The target is a PqqD family protein from Bacteroidota: MRELLMRILRKKQNLVARRVGDEYILVPVVNKVAEMDKVYTLNEVGAFIWDQIDGKKTVDEIIQAVTHQYEVKRIIAQDDVINFIKKTENIILN

The starting antibody Fv, numbered sequentially along each chain: VH: QVQLQQPGAELVKPGASVKLSCKASGYTFKYPQMHWVKQRPGRGLEWIGRIITRNGKTKYNEKFKSKATLTVDKPSSTAYMQLSSLTSEDSAVYYCARIDLNRPPAFEYWGQGTTLTVSS VL: QAVVTQESALTTSPGETVTLTCRSSTGFDLTDDYVNWVQEKPDHLFTGLIGGTSKRVPGVPARFSGSLIGDKAALTITGAQTEDEAIYFCALFSDGLYVFGGGTKLTVL

Structure prediction before any mutation:
């Protein structure tokens, strides 16, 4: 747990992001072809967390950003961020 | 450069309301928050609350919840704090300070403050 | 609600290391609470120094560092300079709320 909080994450390249209605969609692109069967659909909180992954902030600093943005206790924000990282592990880099 | 512009002074009578402004200029980050802080001599700083620019959602120090109302005008990049039912206890310097969640959260930018005097 | 306490005044000399402290009446939760540091110079000139307990705001000189020491947050100025004479406030962030300390007046002689 504590080692994860100190990690700095980066986004994999070859992703396109598109807002469709109220949803934020991430699509992997391989050889210039969108892989539509591997789409990640993000709600508002997920889109915010994704925007915090910048190769500079630690996971703990991302959690801080969530607790500043939303009315949630830190333990809930931590769970949300960790679950997001698990669900998106194939499109983020350590 | 991000700059926060506040009027230097306001003079108002007890019982009135006042609306203090804070105009942001410079680079616009995706996740700004405007925070408001009260300073009285010998009493340090008191955090009043903050407003999330993108959606207008507010969070208040309970002490100020019935005194202060925070709003934003996105087209003009101006945040406002209205103070109601003014008394001499509201005489203070009021600052806006900005946190940008694109960076690790910190009170990075400050206005120079508005001196509010509540006097008969 | 938490009460945040700082030294009211400290004196140092140019080149010396000085540590300012910040204590919460409810104690710091080392995993859940964060402390910010802010500098006030004459004529209400406020500058952010530290966020997230230890992260320097961009452009802040490296002589400023933030840390936890025991049950207190600390701002350390390594090699104080005459322009560091100012009032320093800490602000506790906990449960979506900020609470400021009373401020420490640092004199550099």
């Amino acid at each position: 747990m504590r080692e994860l909080l100190m990690r700095i994450l980066r986004k994999k390249q070859n992703l396109v992001a598109r807002r469709v209605g109220d949803e934020y969609i991430l699509v992997p692109v391989v050889n210039k072809v969108a892989e539509m069967d591997k789409v990640y659909t993000l709600n508002e909180v997920g889109a915010f967390i994704w925007d915090q992954i910048d190769g500079k902030k630690t996971v703990d600093e991302i959690i801080q950003a969530v607790t500043h943005q939303y009315e949630v206790k830190r333990i809930i924000a931590q769970d949300d961020v960790i679950n997001f990282i698990k669900k998106t592990e194939n499109i983020i880099l350590n | 450069q991000v700059q926060l512009q506040q009027p230097g002074a306001e003079l108002v009578k007890p019982g009135a309301s006042v609306k203090l402004s804070c105009k942001a200029s410079g680079y616009t980050f995706k996740y700004p928050q405007m925070h408001w802080v009260k300073q009285r001599p010998g009493r340090g700083l008191e955090w009043i609350g903050r407003i999330i620019t993108r959606n207008g959602k507010t969070k208040y120090n309970e002490k100020f919840k019935s005194k202060a109302t925070l709003t934003v005008d996105k087209p003009s990049s101006t945040a406002y704090m209205q103070l109601s039912s003014l008394t001499s206890e509201d005489s203070a310097v009021y600052y806006c300070a900005r946190i940008d969640l694109n960076r690790p959260p910190a009170f990075e930018y400050w206005g120079q403050g508005t001196t509010l005097t509540v006097s008969s | 609600q938490a009460v945040v306490t700082q030294e009211s005044a400290l004196t140092t000399s140019p080149g010396e290391t000085v540590t300012l402290t910040c204590r919460s009446s409810t104690g710091f939760d080392l995993t859940d609470d964060y402390v910010n540091w802010v500098q006030e110079k004459p004529d209400h000139l406020f500058t952010g120094l530290i966020g997230g307990t230890s992260k320097r705001v961009p452009g802040v000189p490296a002589r400023f560092s933030g840390s936890l020491i025991g049950d207190k947050a600390a701002l350390t100025i390594t090699g104080a300079q005459t322009e560091d004479e100012a009032i320093y406030f800490c602000a506790l962030f906990s449960d979506g709320l900020y609470v400021f300390g009373g401020g420490t007046k640092l004199t550099v002689l």

All structures and binding outcomes here are computed predictions, not measurements.

Heavy Leu101 nestles among target Phe48, Ala65, His68 and Gln69. Light Tyr34 hydrogen-bonds to target Asp60 and Arg74, and light Lys55 grazes target Glu61. What's the likely effect of heavy p.Leu101Lys with light p.Tyr34Glu and p.Lys55Val? Likely a large loss in binding. No reliable complex emerges. A charge in leucine's partly nonpolar niche and a carboxylate near target Asp60 are both plausible causes.

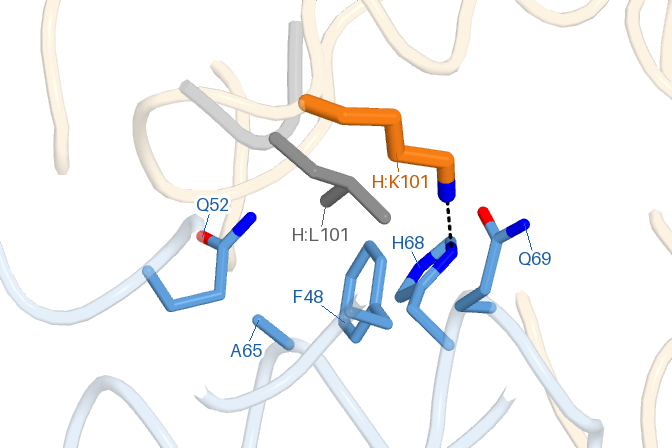
Heavy p.Leu101Lys near target Phe48, Ala65 and His68, with the old side chain gray, the new one orange and target residues blue. Each close-up shows one of several predicted models, with close polar atoms joined by dashes; some don't hold up in repeat predictions, and the text doesn't count them.

Heavy Arg54 sits near the like-charged target Arg19, light Phe93 rests against target Thr67 and His68, and light Lys55 still grazes target Glu61. Briefly, what do heavy p.Arg54Asp and light p.Lys55Arg and p.Phe93Tyr do to binding? They are predicted to improve it, and this variant becomes the incumbent, the best so far. Light Tyr93 hydrogen-bonds to target Thr67 and His68, backbones included. Light Arg55 forms a salt bridge with target Glu61 and bonds to the target Lys56 backbone. Heavy Asp54 makes no lasting contact but presumably relieves repulsion. Any of these could contribute.

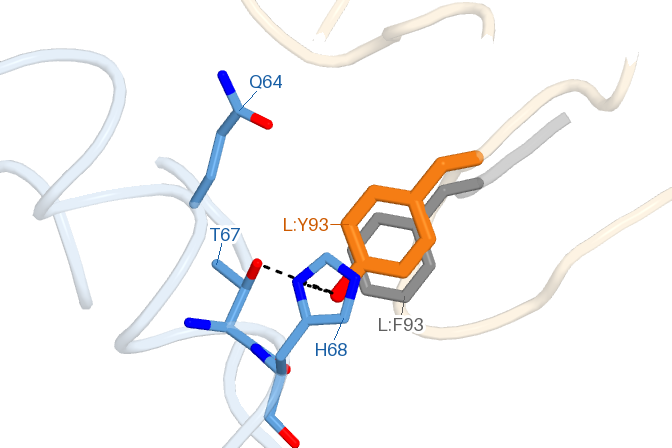
Light p.Phe93Tyr beside target Gln64, Thr67 and His68.

Light Arg55 now holds target Glu61 and Lys56. Could light p.Arg55Asn weaken the interaction? Yes, it likely does. Asparagine still touches target Glu61, but the salt bridge and backbone bond vanish, and a new bridge from heavy Arg50 to target Glu71 does not compensate. Arginine's reach and charge both appear useful, so it stays.

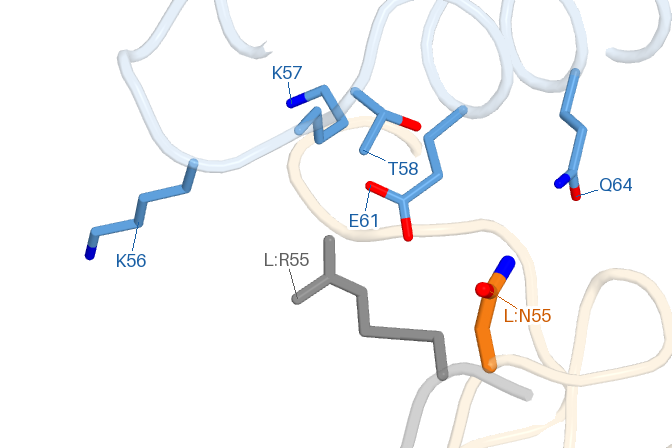
Light p.Arg55Asn near target Lys56 and Glu61.

Heavy Tyr31 lies against target Phe48 and hydrogen-bonds to target Asp51, light Gly52 skims target Gln64, and light Tyr93 bonds to target Thr67 and His68. Do heavy p.Tyr31Arg and light p.Gly52Asp and p.Tyr93Arg weaken or strengthen binding? They weaken it greatly in the model. Heavy Arg31 bridges to target Asp51 and light Asp52 bonds to target His68, while light Arg93 keeps the side-chain bonds but loses those to the target backbone. Flexible arginines may be poor replacements for rigid rings, even when new polar contacts form.

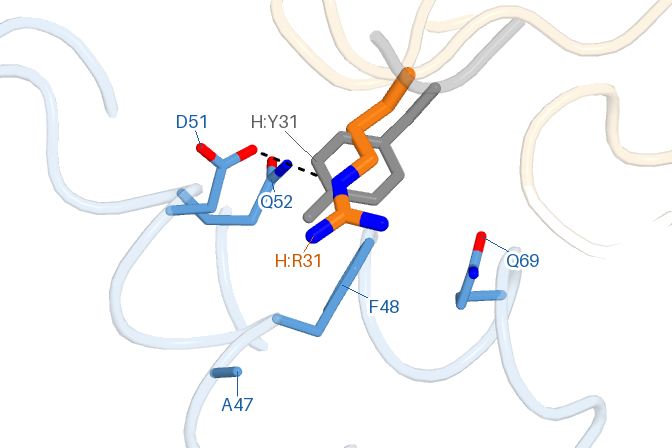
Heavy p.Tyr31Arg beside target Phe48 and Asp51.

Heavy Lys30 and Tyr31 grip target Asp51 by a salt bridge and a hydrogen bond, and heavy Ile52 leans on target Gln69. Where do heavy p.Lys30Leu, p.Tyr31Phe and p.Ile52His belong: stronger binder, weaker binder or no change? A much weaker binder is predicted, with no dependable placement on the target. Leucine and phenylalanine cannot offer target Asp51 those polar bonds, which may explain it, though the histidine could also interfere.

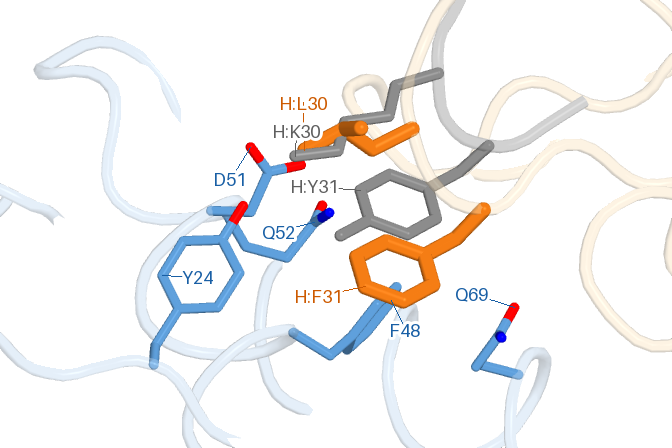
Heavy p.Tyr31Phe and p.Lys30Leu near target Phe48 and Asp51.

Heavy Gln33 bonds to the target His68 backbone, light Asp32 brushes target Arg74, and light Arg55 pairs with target Glu61. Are heavy p.Gln33Ser and light p.Asp32Ser and p.Arg55Gln bad news for binding? Yes, predicted binding suffers badly, and the docking becomes uncertain. Glutamine, like asparagine earlier, removes the charge facing target Glu61, and serine may be too short to replace heavy Gln33.

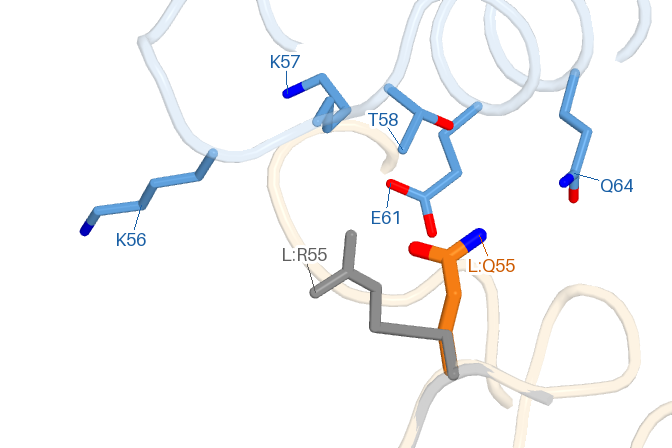
Light p.Arg55Gln, overlaid on the earlier pose, near target Lys56 and Glu61.

Heavy Thr58 and Lys59 only skirt target Glu71. Light Asp95 forms a salt bridge with target Lys73, and light Tyr98 hydrogen-bonds to target His68. What should we expect from heavy p.Thr58Ser and p.Lys59Leu with light p.Asp95Leu and p.Tyr98Phe? Likely a steep loss in binding. The antibody shifts, and light Phe98 and heavy Gln33 let go of target His68. Heavy Leu59 meets target Glu71 and light Leu95 meets target Val72 and Lys73, but nonpolar contact seems a poor trade for the lost polar bonds.

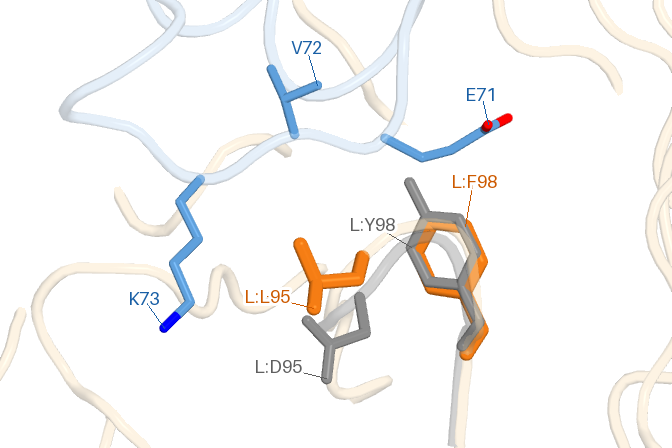
Light p.Asp95Leu and p.Tyr98Phe near target Glu71, Val72 and Lys73, with the old binder overlaid on the new pose.

Light Gly96 has no persistent contact with the target. In short, how does light p.Gly96Asn affect binding? It improves predicted binding, giving a new incumbent. The asparagine hydrogen-bonds to the target Val72 backbone, and heavy Lys59 gains a salt bridge with target Glu71, although light Tyr93 gives up its bond to the target Thr67 backbone. A small amide apparently suits the exposed backbone of this target loop.

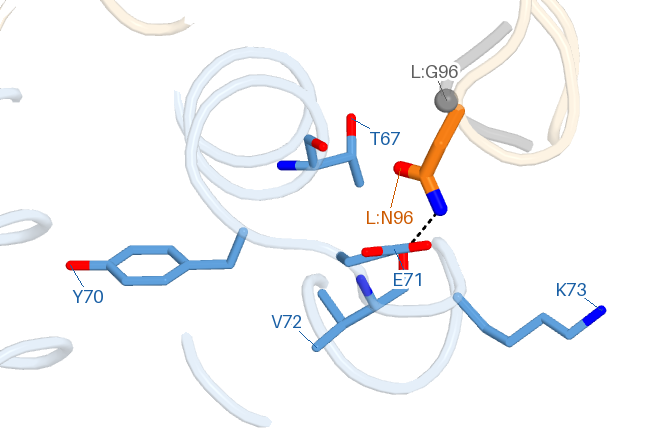
Light p.Gly96Asn beside target Thr67, Glu71 and Val72.

Heavy Lys57 and light Phe28 make no regular target contact, whereas light Tyr98 bonds to target His68. Could heavy p.Lys57Arg with light p.Phe28Leu and p.Tyr98Trp weaken the interaction? Yes, likely by a lot, and the model finds no convincing complex. Suspicion falls on tryptophan, which is bulkier and lacks tyrosine's hydroxyl, but this variant cannot separate the substitutions.

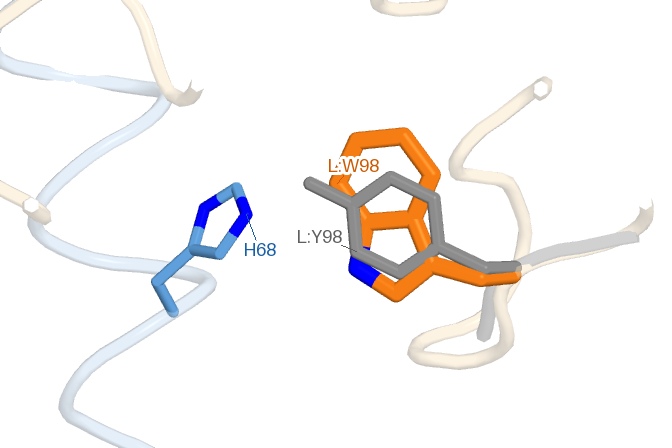
Light p.Tyr98Trp, overlaid on the earlier pose, beside target His68.

Heavy Arg103 grazes target Lys57, and heavy Pro105 fits against target Gln64 and His68. Light Asp32 touches target Arg74, and light Asn96 bonds to the target Val72 backbone. Do heavy p.Arg103Glu and p.Pro105His with light p.Asp32Tyr and p.Asn96Val weaken or strengthen binding? They are predicted to weaken it sharply. Heavy Glu103 and light Tyr32 keep much the same contacts. Heavy His105 trades target His68 for Ala65, and light Val96 touches target Glu71 without the backbone bond. Neighbouring heavy residues change partners too, suggesting that losing proline disturbs the CDR-H3 loop.

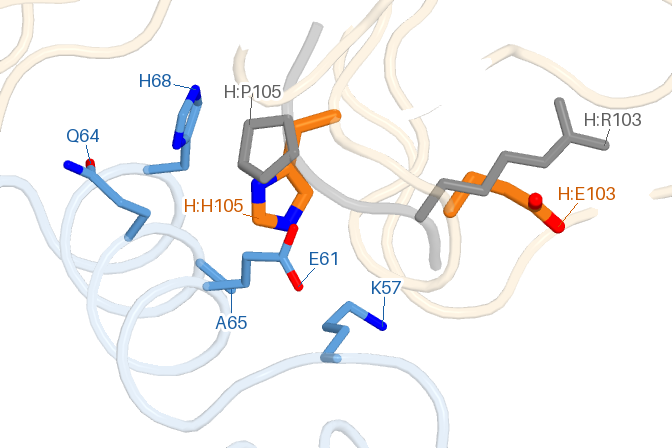
Heavy p.Pro105His and p.Arg103Glu near target Lys57, Gln64, Ala65 and His68.

Light Phe28 stays clear of the target. Does light p.Phe28Leu alone give a stronger binder, a weaker binder or no change? No real change is predicted, and the incumbent stands. Leucine also stays clear, so this substitution by itself is unlikely to explain the preceding loss that involved it.

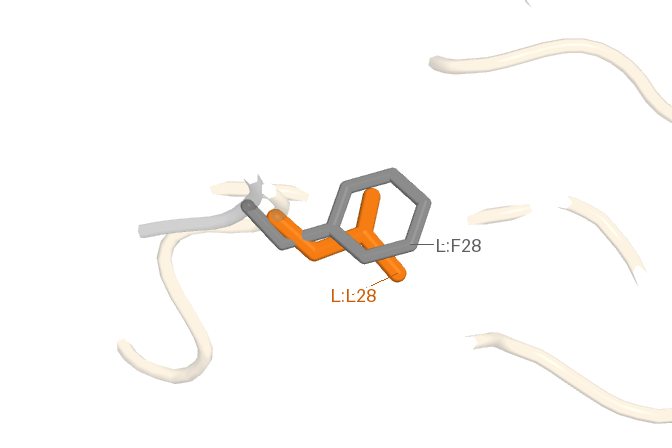
Light p.Phe28Leu, with no target residue close enough to be drawn.

Heavy Pro104 sits against target Lys57 and Glu61, while light Tyr93 and Tyr98 both hydrogen-bond to target His68. Are heavy p.Pro104Leu and light p.Tyr93Trp and p.Tyr98Trp bad news for binding? Yes, modelled binding suffers. Heavy Leu104 loses hold of the target. Both tryptophans touch target His68 without hydrogen-bonding to it, though light Trp93 still bonds to target Thr67. Larger rings may not make up for the hydroxyls, and the missing proline may add to the cost.

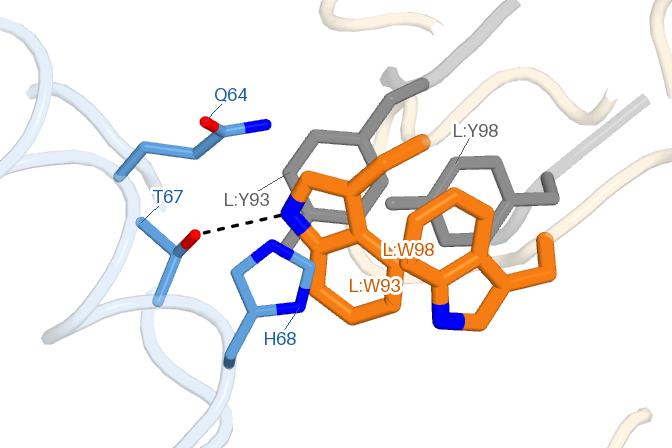
Light p.Tyr93Trp and p.Tyr98Trp around target Gln64, Thr67 and His68.

Heavy Tyr31 bonds to target Asp51. Heavy Leu101 fills its niche beside target Phe48 and Ala65, its backbone bonding to target Gln52, and light Asn96 bonds to the target Val72 backbone. What's the likely effect of heavy p.Tyr31Phe and p.Leu101Ile with light p.Asn96Leu? Likely a large drop in binding. All those hydrogen bonds disappear. Heavy Phe31 keeps its packing, heavy Ile101 no longer reaches target Ala65, and light Leu96 lies against target Thr67, Glu71 and Val72. Similar size seems insufficient where polar groups and branching matter.

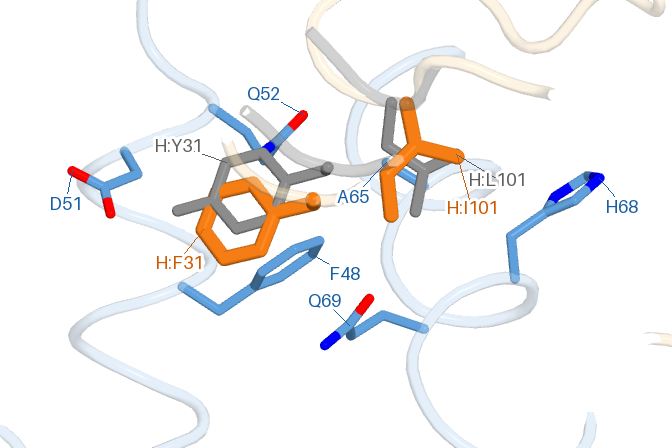
Heavy p.Leu101Ile and p.Tyr31Phe near target Phe48, Asp51, Gln52 and Ala65.

Heavy Gln33 bonds to the target His68 backbone, light Asp32 rests on target Arg74, and light Tyr93 bonds to target Thr67 and His68. Briefly, what do heavy p.Gln33Arg and light p.Asp32Tyr and p.Tyr93Leu mean for binding? They severely impair it in the prediction, leaving no trustworthy arrangement. Leucine's side chain cannot hydrogen-bond, and arginine may crowd target His68, though neither is tested alone.

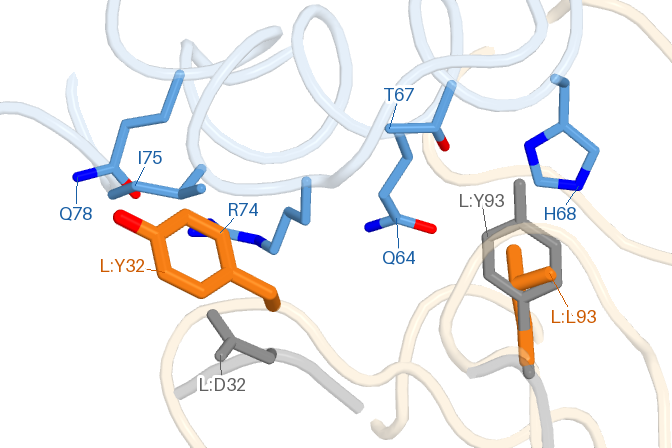
Light p.Asp32Tyr and p.Tyr93Leu, overlaid on the earlier pose, near target Thr67, His68 and Arg74.

Light Tyr34 hydrogen-bonds to target Asp60 and Arg74 and lies against target Gln64. Could light p.Tyr34Gln weaken the interaction? Yes, it likely weakens it drastically. This substitution alone leaves the complex without a credible pose. Glutamine can hydrogen-bond, so the ring's reach and flat surface probably matter, which also fits the earlier variant with glutamate here.

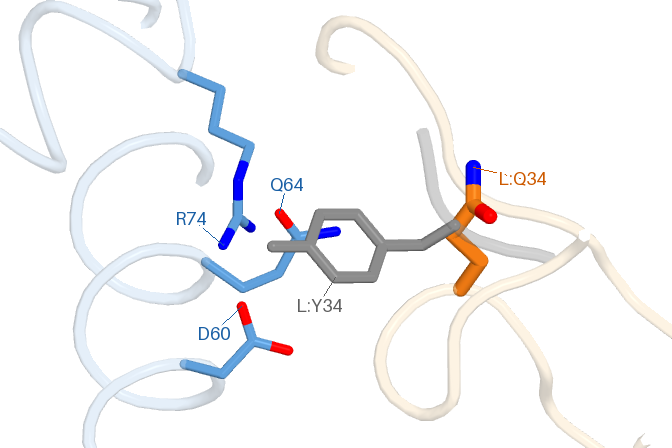
Light p.Tyr34Gln near target Asp60, Gln64 and Arg74.

Heavy Phe29, Met34 and Lys57 and light Asp33 all lack sustained target contacts. Do heavy p.Phe29Ser, p.Met34Asp and p.Lys57Arg with light p.Asp33Ser weaken or strengthen binding? They strengthen predicted binding, and the variant becomes the incumbent. None of the new residues engages the target consistently either, so contacts do not explain the gain. Heavy positions 29 and 34 usually point into an antibody's core, so folding would be worth checking.

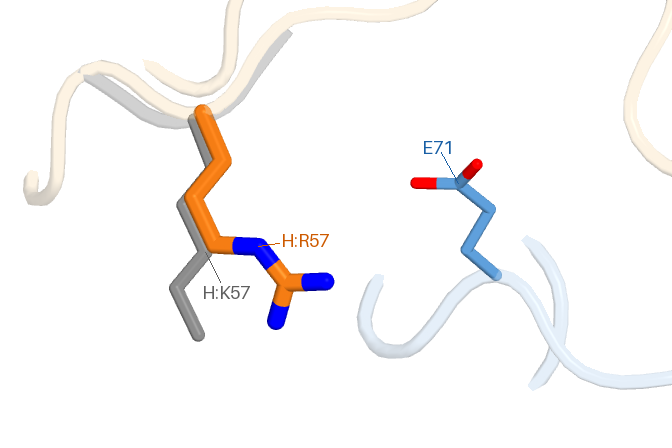
Heavy p.Lys57Arg near target Glu71.

That variant is the best overall, with a confidently modelled interface and far better predicted binding than the start. It carries heavy p.Phe29Ser, p.Met34Asp, p.Arg54Asp and p.Lys57Arg, and light p.Asp33Ser, p.Lys55Arg, p.Phe93Tyr and p.Gly96Asn.

Its sequence is: VH: QVQLQQPGAELVKPGASVKLSCKASGYTSKYPQDHWVKQRPGRGLEWIGRIITDNGRTKYNEKFKSKATLTVDKPSSTAYMQLSSLTSEDSAVYYCARIDLNRPPAFEYWGQGTTLTVSS VL: QAVVTQESALTTSPGETVTLTCRSSTGFDLTDSYVNWVQEKPDHLFTGLIGGTSRRVPGVPARFSGSLIGDKAALTITGAQTEDEAIYFCALYSDNLYVFGGGTKLTVL

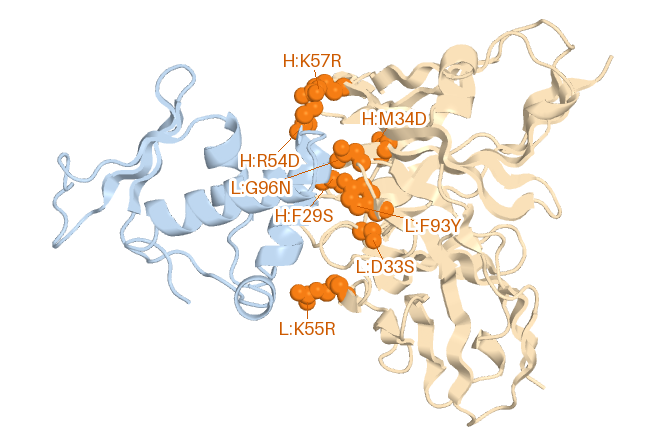
The final complex, with the target pale blue, the binder pale orange and side chains that differ from the start as orange spheres.

The predictions favor a binder that surrounds target His68 with both packing and hydrogen bonds, using tyrosines at light 93 and 98 and glutamine at heavy 33. Nearby, they favor leucine at heavy 101 against target Phe48 and Ala65, and prolines at heavy 104 and 105 along the target helix bearing Glu61 and Gln64. Heavy Lys30 and Tyr31 serve target Asp51, while heavy Lys59 and light Asp95 complement target Glu71 and Lys73.

Single substitutions give the firmest guidance: tyrosine at light 34 to span target Asp60 and Arg74, arginine at light 55 for target Glu61, and asparagine at light 96 for the target Val72 backbone. The other preferences are inferred from contacts and combined changes. On that evidence, the predictions favor keeping positive charge away from target Arg19, and avoiding swaps that strip tyrosine hydroxyls, replace the CDR-H3 prolines or exchange polar partners for nonpolar bulk.